Scientist: The starting design is a nanobody against a putative bacterial PIN family toxin from a toxin-antitoxin system.

The target is: MQVFNAFYIVLDSNVIIASFASRGLCYDVFELCLSEHQIVISKALLREIARGLRKKIKLPKSLVKRIQDFLTSESEIAMAAKVPSDSCRDPGDLEILGIALVSRADVIVSGDEDLLALKEFRSIPVLSPREFWHFIQRRVRRSKGCQK

The nanobody is: QVQLVESGGGLVQAGGSLRLSCAASGFDFKKGIMAWFRRAPGKEREFVAAIPLRRGSTYYADSVKGRFTISRDHAKNTVSLQMNSLRPEDTAVYYCAAMSKFFPFFDLEGEYDYWGQGTRVTVSA

The two are predicted to dock like this:
């Protein structure tokens, strides 16, 4: 039926945070994932996102809480698997990899050079927002071409 | 062209119930967000409830939580607002709104691209 309508997507915190700064590529990626796919996050990642919204974007605490509640409601919450500490240099990147592993994510989306340098993790591709946009457009077209 | 048509408004006694409906045409009912806003006489329009159409999760203003229920019907391309335990302060013109893109600022009226003409709800003491 709808065999390829939804992917499990792990978005780096900065992709989500940037989506609230402007209506650019990160916003388009985030919106597409919310409307067409399944975002997976952890409580730790959600806290990092909330901090970035307050500190970098300067959103009021009440609006940040609304966004946190929204993300919790629209995402699958996972407890990140433990990954080898040498998989990536930054502890925040290890959290991303751990979420992807436990959720059997289809893709990791990040602008971080350390994550992108992996190309893939345990057969899960690591794509920039632009690479993901092209990747998902090909999958959407094939999915629409499948029978109803 | 997108059109939103509200119905179901009227006069009701305090403690009573009403069900509003919003029929959407020309709008992709499989994505985006639909919402209800209201404007009481002399006041600014305020958020009431929202429903992202794909997943159907629901969001409410604090003033209506537990009393109002927003729902969607994909077969009829309608969004409904069940209003229970109505109070005189719920008296307002109620507007259906839609945005074709999903964004978490669903309580900001400026984010909505399409609006209905409104349906009046009057709650008598």

How does it sit?

Colleague: Every structure and outcome here is computed, not measured. Numbering runs sequentially along each chain, without an antibody scheme. The nanobody's CDR3 loop lays residues 102 to 106 across a helical target surface that includes Phe20, Tyr27, Phe30, Leu34 and Phe70, with salt bridges on either side. CDR2 hydrogen-bonds to the target's Glu74 and to its backbone around Ser35.

Scientist: Take the nanobody's Tyr59 to Arg, in CDR2. The tyrosine rests on target Phe70 and hydrogen-bonds to Glu74.

Colleague: Predicted affinity falls, and no reliable pose emerges. Arginine could pair with glutamate, but probably replaces the ring contact poorly.

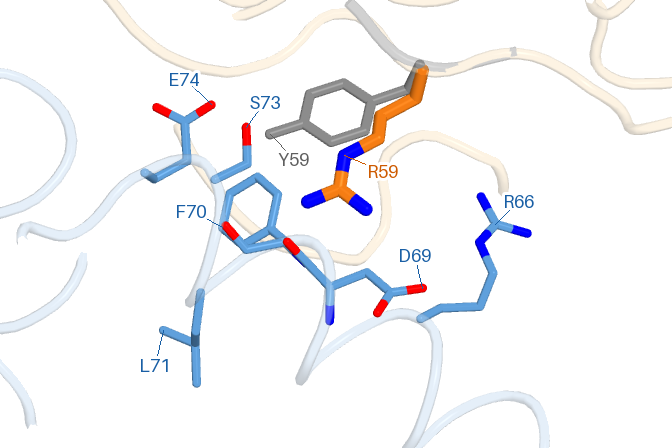
Tyr59 to Arg is overlaid on the parent's pose near target Phe70 and Glu74, with the old side chain gray, the new one orange and target residues blue. Only one of the repeated predictions is pictured each time, with dashes for its possible hydrogen bonds; the text counts only contacts that most of the models share.

Scientist: What about Glu111 to Gln? This CDR3 glutamate forms a salt bridge with target Arg23.

Colleague: That is predicted to diminish binding. The new contacts are uncertain, but glutamine is similar in size, which points to the lost charge.

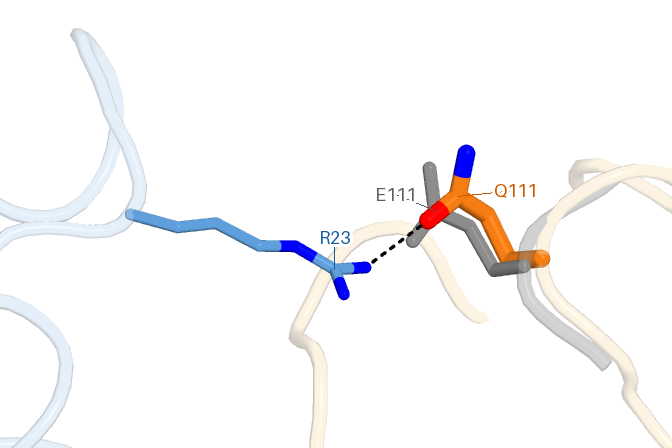
Glu111 to Gln is shown beside target Arg23.

Scientist: And Phe102 to Arg? The ring touches target Glu31, Leu34, Phe70 and Glu74, and its backbone hydrogen-bonds to Glu31.

Colleague: Predicted affinity falls, with no dependable placement. A charged group may be costly to bury on this partly hydrophobic patch.

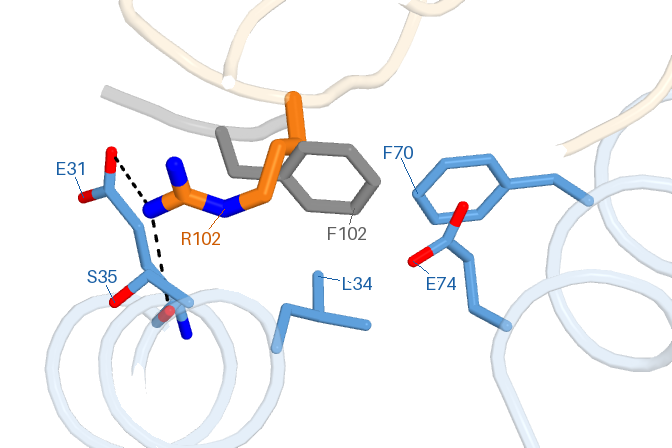
Phe102 to Arg is shown among target Glu31, Leu34, Phe70 and Glu74.

Scientist: In CDR2, Arg55 hydrogen-bonds to the backbone of target Leu34 and His37. What does Arg55 to His do?

Colleague: It is predicted to diminish binding. The pose is unresolved, though histidine may be too short to reach that backbone.

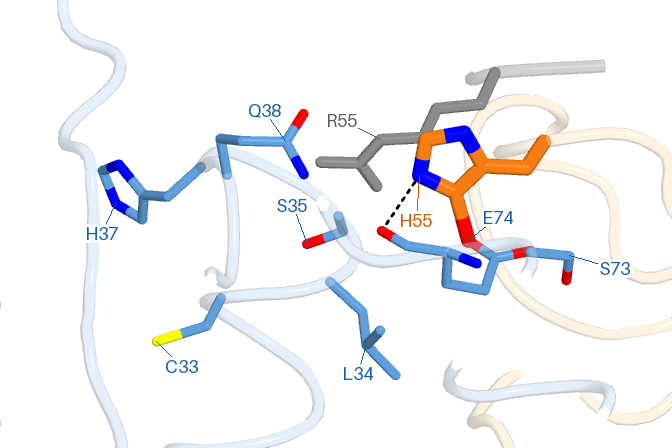
Arg55 to His is shown near target Leu34 and His37.

Scientist: And Arg55 to Val, from those same backbone contacts?

Colleague: Here too predicted affinity falls, without a clear pose. Valine's side chain is short and cannot hydrogen-bond, so both results suggest a need for a long donor.

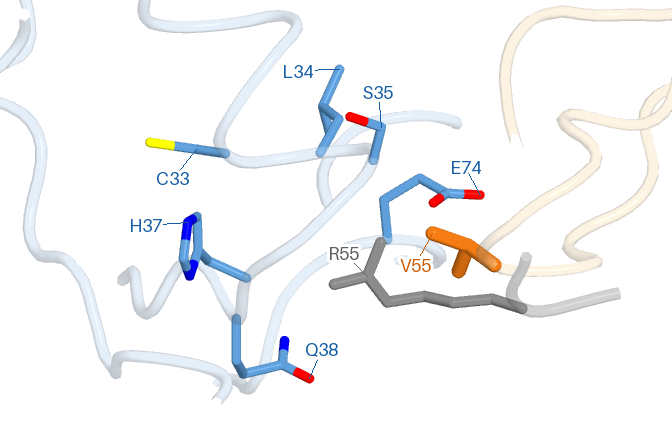
Arg55 to Val is shown near target Leu34 and His37.

Scientist: How about Lys101 to Arg? The CDR3 lysine lies against target Tyr27 and Glu31 and pairs with Asp28.

Colleague: Predicted affinity is about unchanged. Arginine keeps the charge and may serve equally well, although its placement is uncertain. The starting design remains the parent.

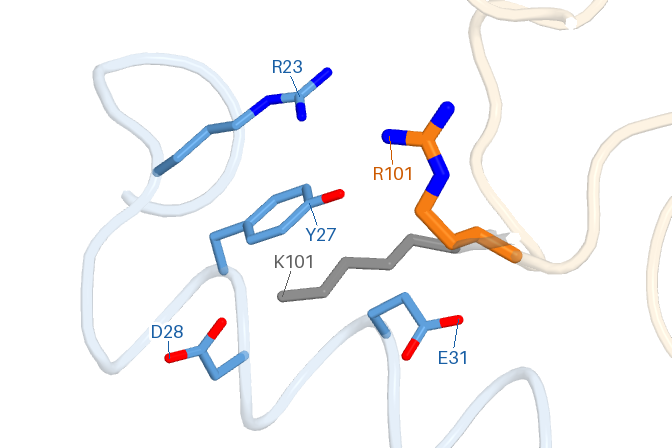
Lys101 to Arg is shown with target Tyr27, Asp28 and Glu31.

Scientist: Further along CDR3, Asp107 touches target Arg66 and forms a salt bridge with it. What about Asp107 to Leu?

Colleague: This mutation is predicted to boost binding and gives the new parent. Leucine still lies against Arg66, although the salt bridge goes, as does the nanobody's Phe106 contact with that arginine. An exposed ion pair may be worth less than covering the arginine's hydrocarbon stem.

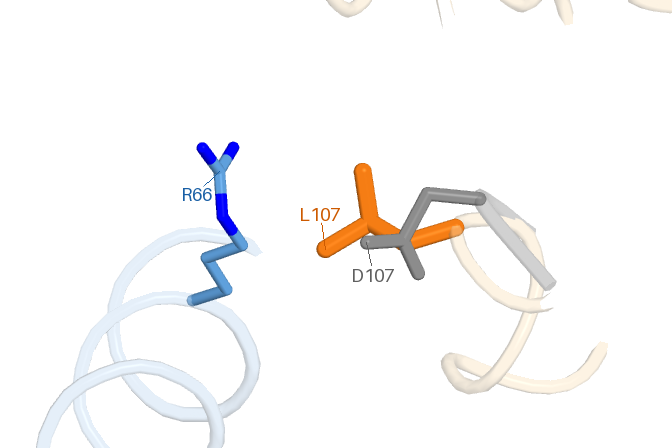
Asp107 to Leu is shown beside target Arg66.

Scientist: Now Arg54 to Asn, in CDR2. The arginine hydrogen-bonds to the backbone of target Ser35 and leans on Glu36.

Colleague: Predicted affinity falls sharply, and no trustworthy pose remains. Asparagine gives up both reach and positive charge, either of which could matter.

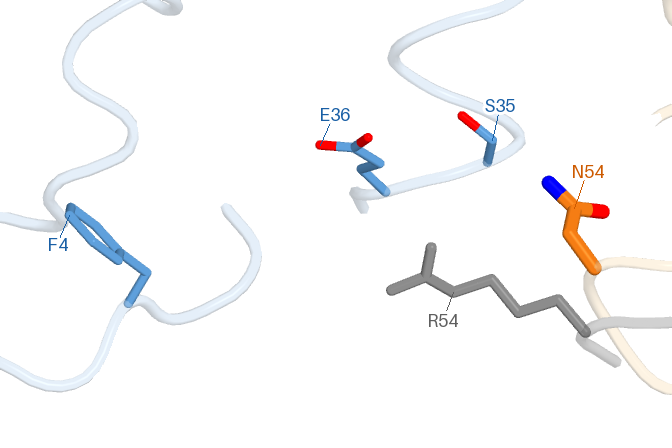
Arg54 to Asn is shown near target Ser35 and Glu36.

Scientist: From the same contacts, what about Arg54 to Lys?

Colleague: Predicted affinity rises, and lysine is carried forward. It bonds to the backbone of target Leu34 and His37, taking over from the nanobody's Arg55, which gains a hydrogen bond to target Gln38 and loses a salt bridge to Glu74. The nanobody's Lys31 and Pro52 also gain contacts with target Glu36 and Phe70, respectively. A long cation with a smaller tip seems to suit this helix end.

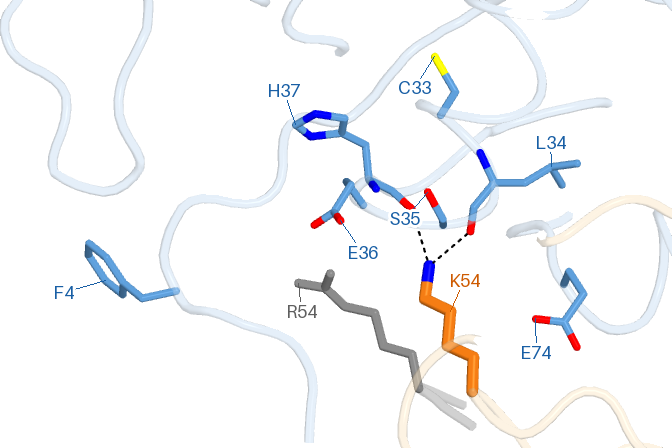
Arg54 to Lys is shown with target Leu34, Ser35, Glu36 and His37.

Scientist: In this parent, Tyr59 rests against target Asp69 and Phe70. How does Tyr59 to Asn fare?

Colleague: It is predicted to diminish binding greatly. The new geometry is unclear, but asparagine and arginine both remove the ring, so aromatic packing probably matters here.

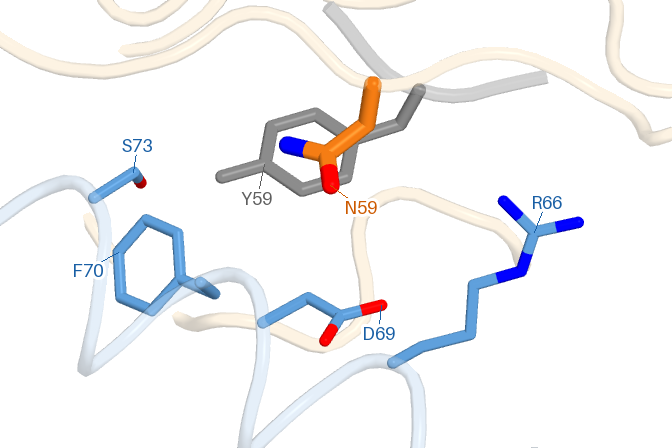
Tyr59 to Asn is shown near target Asp69 and Phe70.

Scientist: Arg55 now hydrogen-bonds to target Gln38 and the Ser73 backbone, and touches Glu74. What does Arg55 to His do in this setting?

Colleague: Predicted affinity falls steeply, leaving no credible pose. The partners have changed, but arginine's reach and multiple donors still appear important.

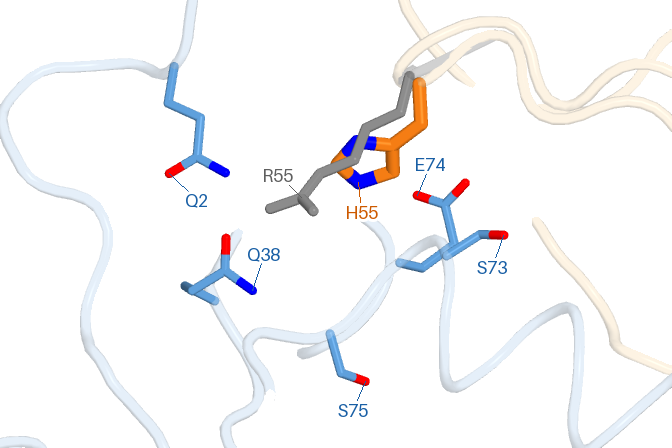
Arg55 to His is overlaid on the parent's pose near target Gln38, Ser73 and Glu74.

Scientist: The next step combines Phe102 to Thr, Phe103 to Thr and Phe106 to Tyr. Phe102 touches target Leu34, Ser35, Phe70 and Glu74. Phe103 covers target Ser19, Phe20, Tyr27 and Phe30, and Phe106 meets target Phe70.

Colleague: Together they are predicted to boost binding, and all three enter the parent. Thr102 keeps the backbone bond to target Glu31, touches Leu34 and adds hydrogen bonding to Ser35. Thr103 only grazes the target, while Tyr106 stays on Phe70. The nanobody's Pro52 shifts from target Phe70 to Glu74, and its Tyr59 regains a bond to that glutamate. The new polar contacts may outweigh the lost packing, but no single mutation can take the credit.

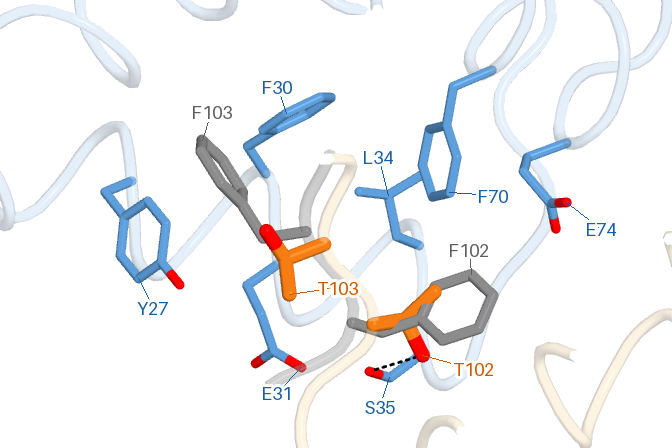
Phe102 to Thr and Phe103 to Thr are shown with target Tyr27, Glu31, Leu34, Ser35 and Phe70.

Scientist: Another step combines Pro52 to Ala, Lys101 to Asn and Phe105 to Asn. The proline touches target Glu74, the lysine touches target Glu31 near the like-charged Arg23, and the phenylalanine sits on target Phe20.

Colleague: Predicted affinity holds roughly level, so the parent stays. Asn101 hydrogen-bonds to target Glu31, while Ala52 and Asn105 make little contact. The nanobody's Thr102 loses bonds to target Glu31 and Ser35, as new contacts form with target Arg66, Phe70 and Ser75. Gains and losses may cancel.

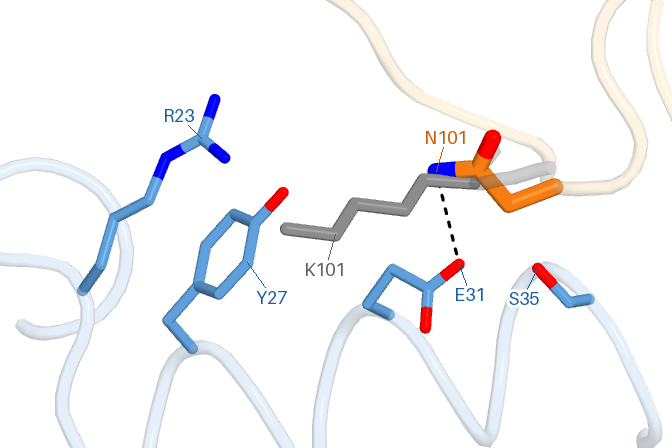
Lys101 to Asn is shown near target Arg23, Tyr27 and Glu31.

Scientist: What about Pro104 to Asn? This CDR3 proline nestles among target Phe20, Phe30 and Phe70.

Colleague: There is a large fall in predicted affinity, and the variant cannot be placed with confidence. A polar amide probably suits that aromatic pocket poorly, and losing proline may also loosen the loop.

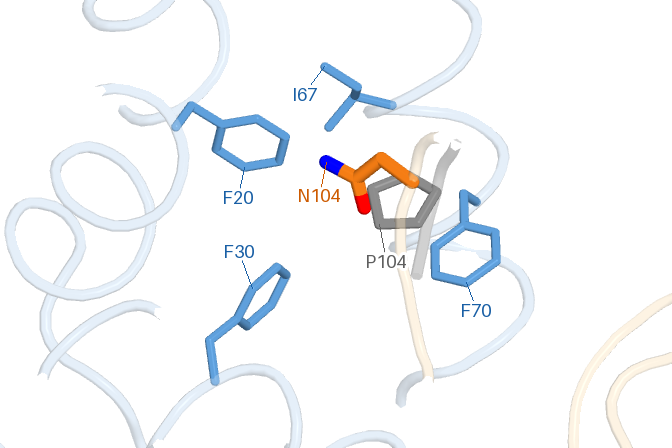
Pro104 to Asn is overlaid on the parent's pose among target Phe20, Phe30, Ile67 and Phe70.

Scientist: And Ser100 to Thr, where the CDR3 serine only brushes target Ser35?

Colleague: Predicted affinity hardly moves, and serine stays. Threonine makes the same glancing contact, so its extra methyl probably has little to do.

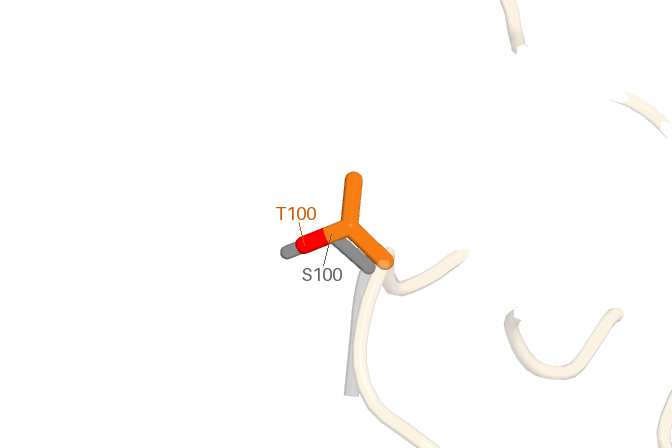
Ser100 to Thr is shown with no target residue close enough to draw.

Scientist: What does Phe105 to Leu do? The ring lies against target Phe20.

Colleague: It is predicted to boost binding, and this variant becomes the parent. Leucine touches both Phe20 and Leu63 on the target, and the nanobody's Tyr106 gains a hydrogen bond to target Arg66. A branched hydrophobe may fit here better than a flat ring.

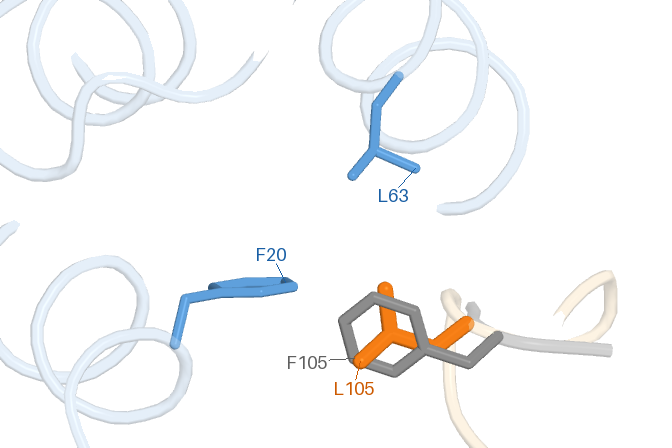
Phe105 to Leu is shown with target Phe20 and Leu63.

Scientist: How about Glu111 to Tyr? The glutamate still pairs with target Arg23.

Colleague: Predicted affinity falls, so glutamate stays. Tyrosine only skims target Arg23 and Tyr27. As with glutamine, the missing negative charge is the likely cause.

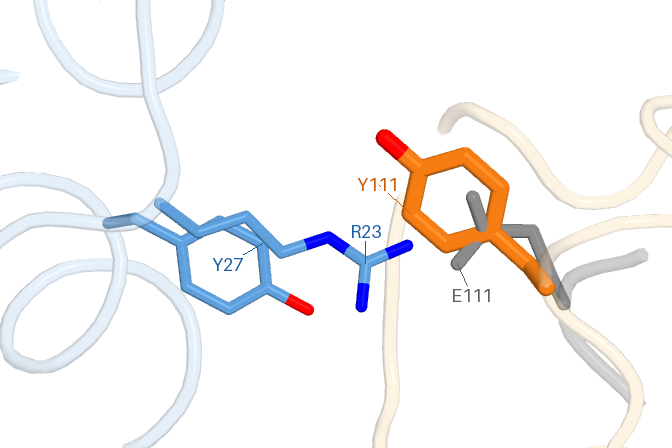
Glu111 to Tyr is shown near target Arg23 and Tyr27.

Scientist: Which design comes out best overall?

Colleague: The one carrying Arg54 to Lys, Phe102 to Thr, Phe103 to Thr, Phe105 to Leu, Phe106 to Tyr and Asp107 to Leu. Its predicted affinity is far above the start's, and its interface is modelled with confidence.

Its sequence is: QVQLVESGGGLVQAGGSLRLSCAASGFDFKKGIMAWFRRAPGKEREFVAAIPLKRGSTYYADSVKGRFTISRDHAKNTVSLQMNSLRPEDTAVYYCAAMSKTTPLYLLEGEYDYWGQGTRVTVSA

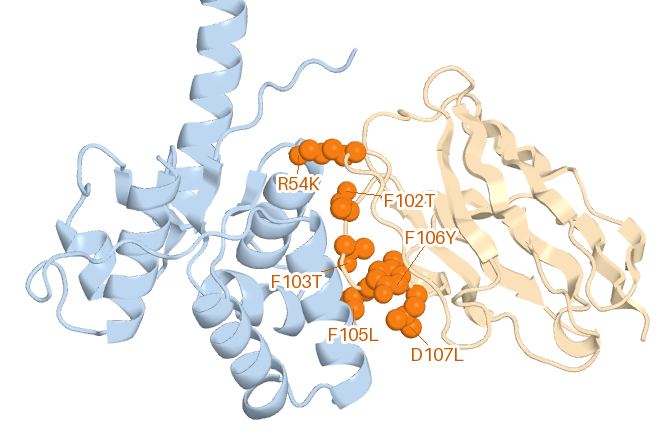
The whole final complex is shown with the target pale blue, the nanobody pale orange and the side chains that differ from the start as orange spheres.

Scientist: So what does this target want from a binder?

Colleague: The predictions favor a compact hydrophobic center in CDR3. Pro104 sits among target Phe20, Phe30, Ile67 and Phe70, Leu105 meets target Phe20 and Leu63, and Leu107 covers target Arg66. Thr102, Thr103 and Tyr106 are favored as a set, offering hydrogen bonds to target Ser35 and Arg66.

Around that center, they favor long, positive donors in CDR2, with Lys54 reaching the target's His37 backbone and Arg55 its Gln38. They also favor the nanobody's aromatic Tyr59 on target Phe70 and its acidic Glu111 opposite target Arg23. The nanobody changes to avoid are shorter, neutral side chains at 54 or 55, losing the ring at 59, arginine at 102, a polar replacement for Pro104 and removing the charge at 111.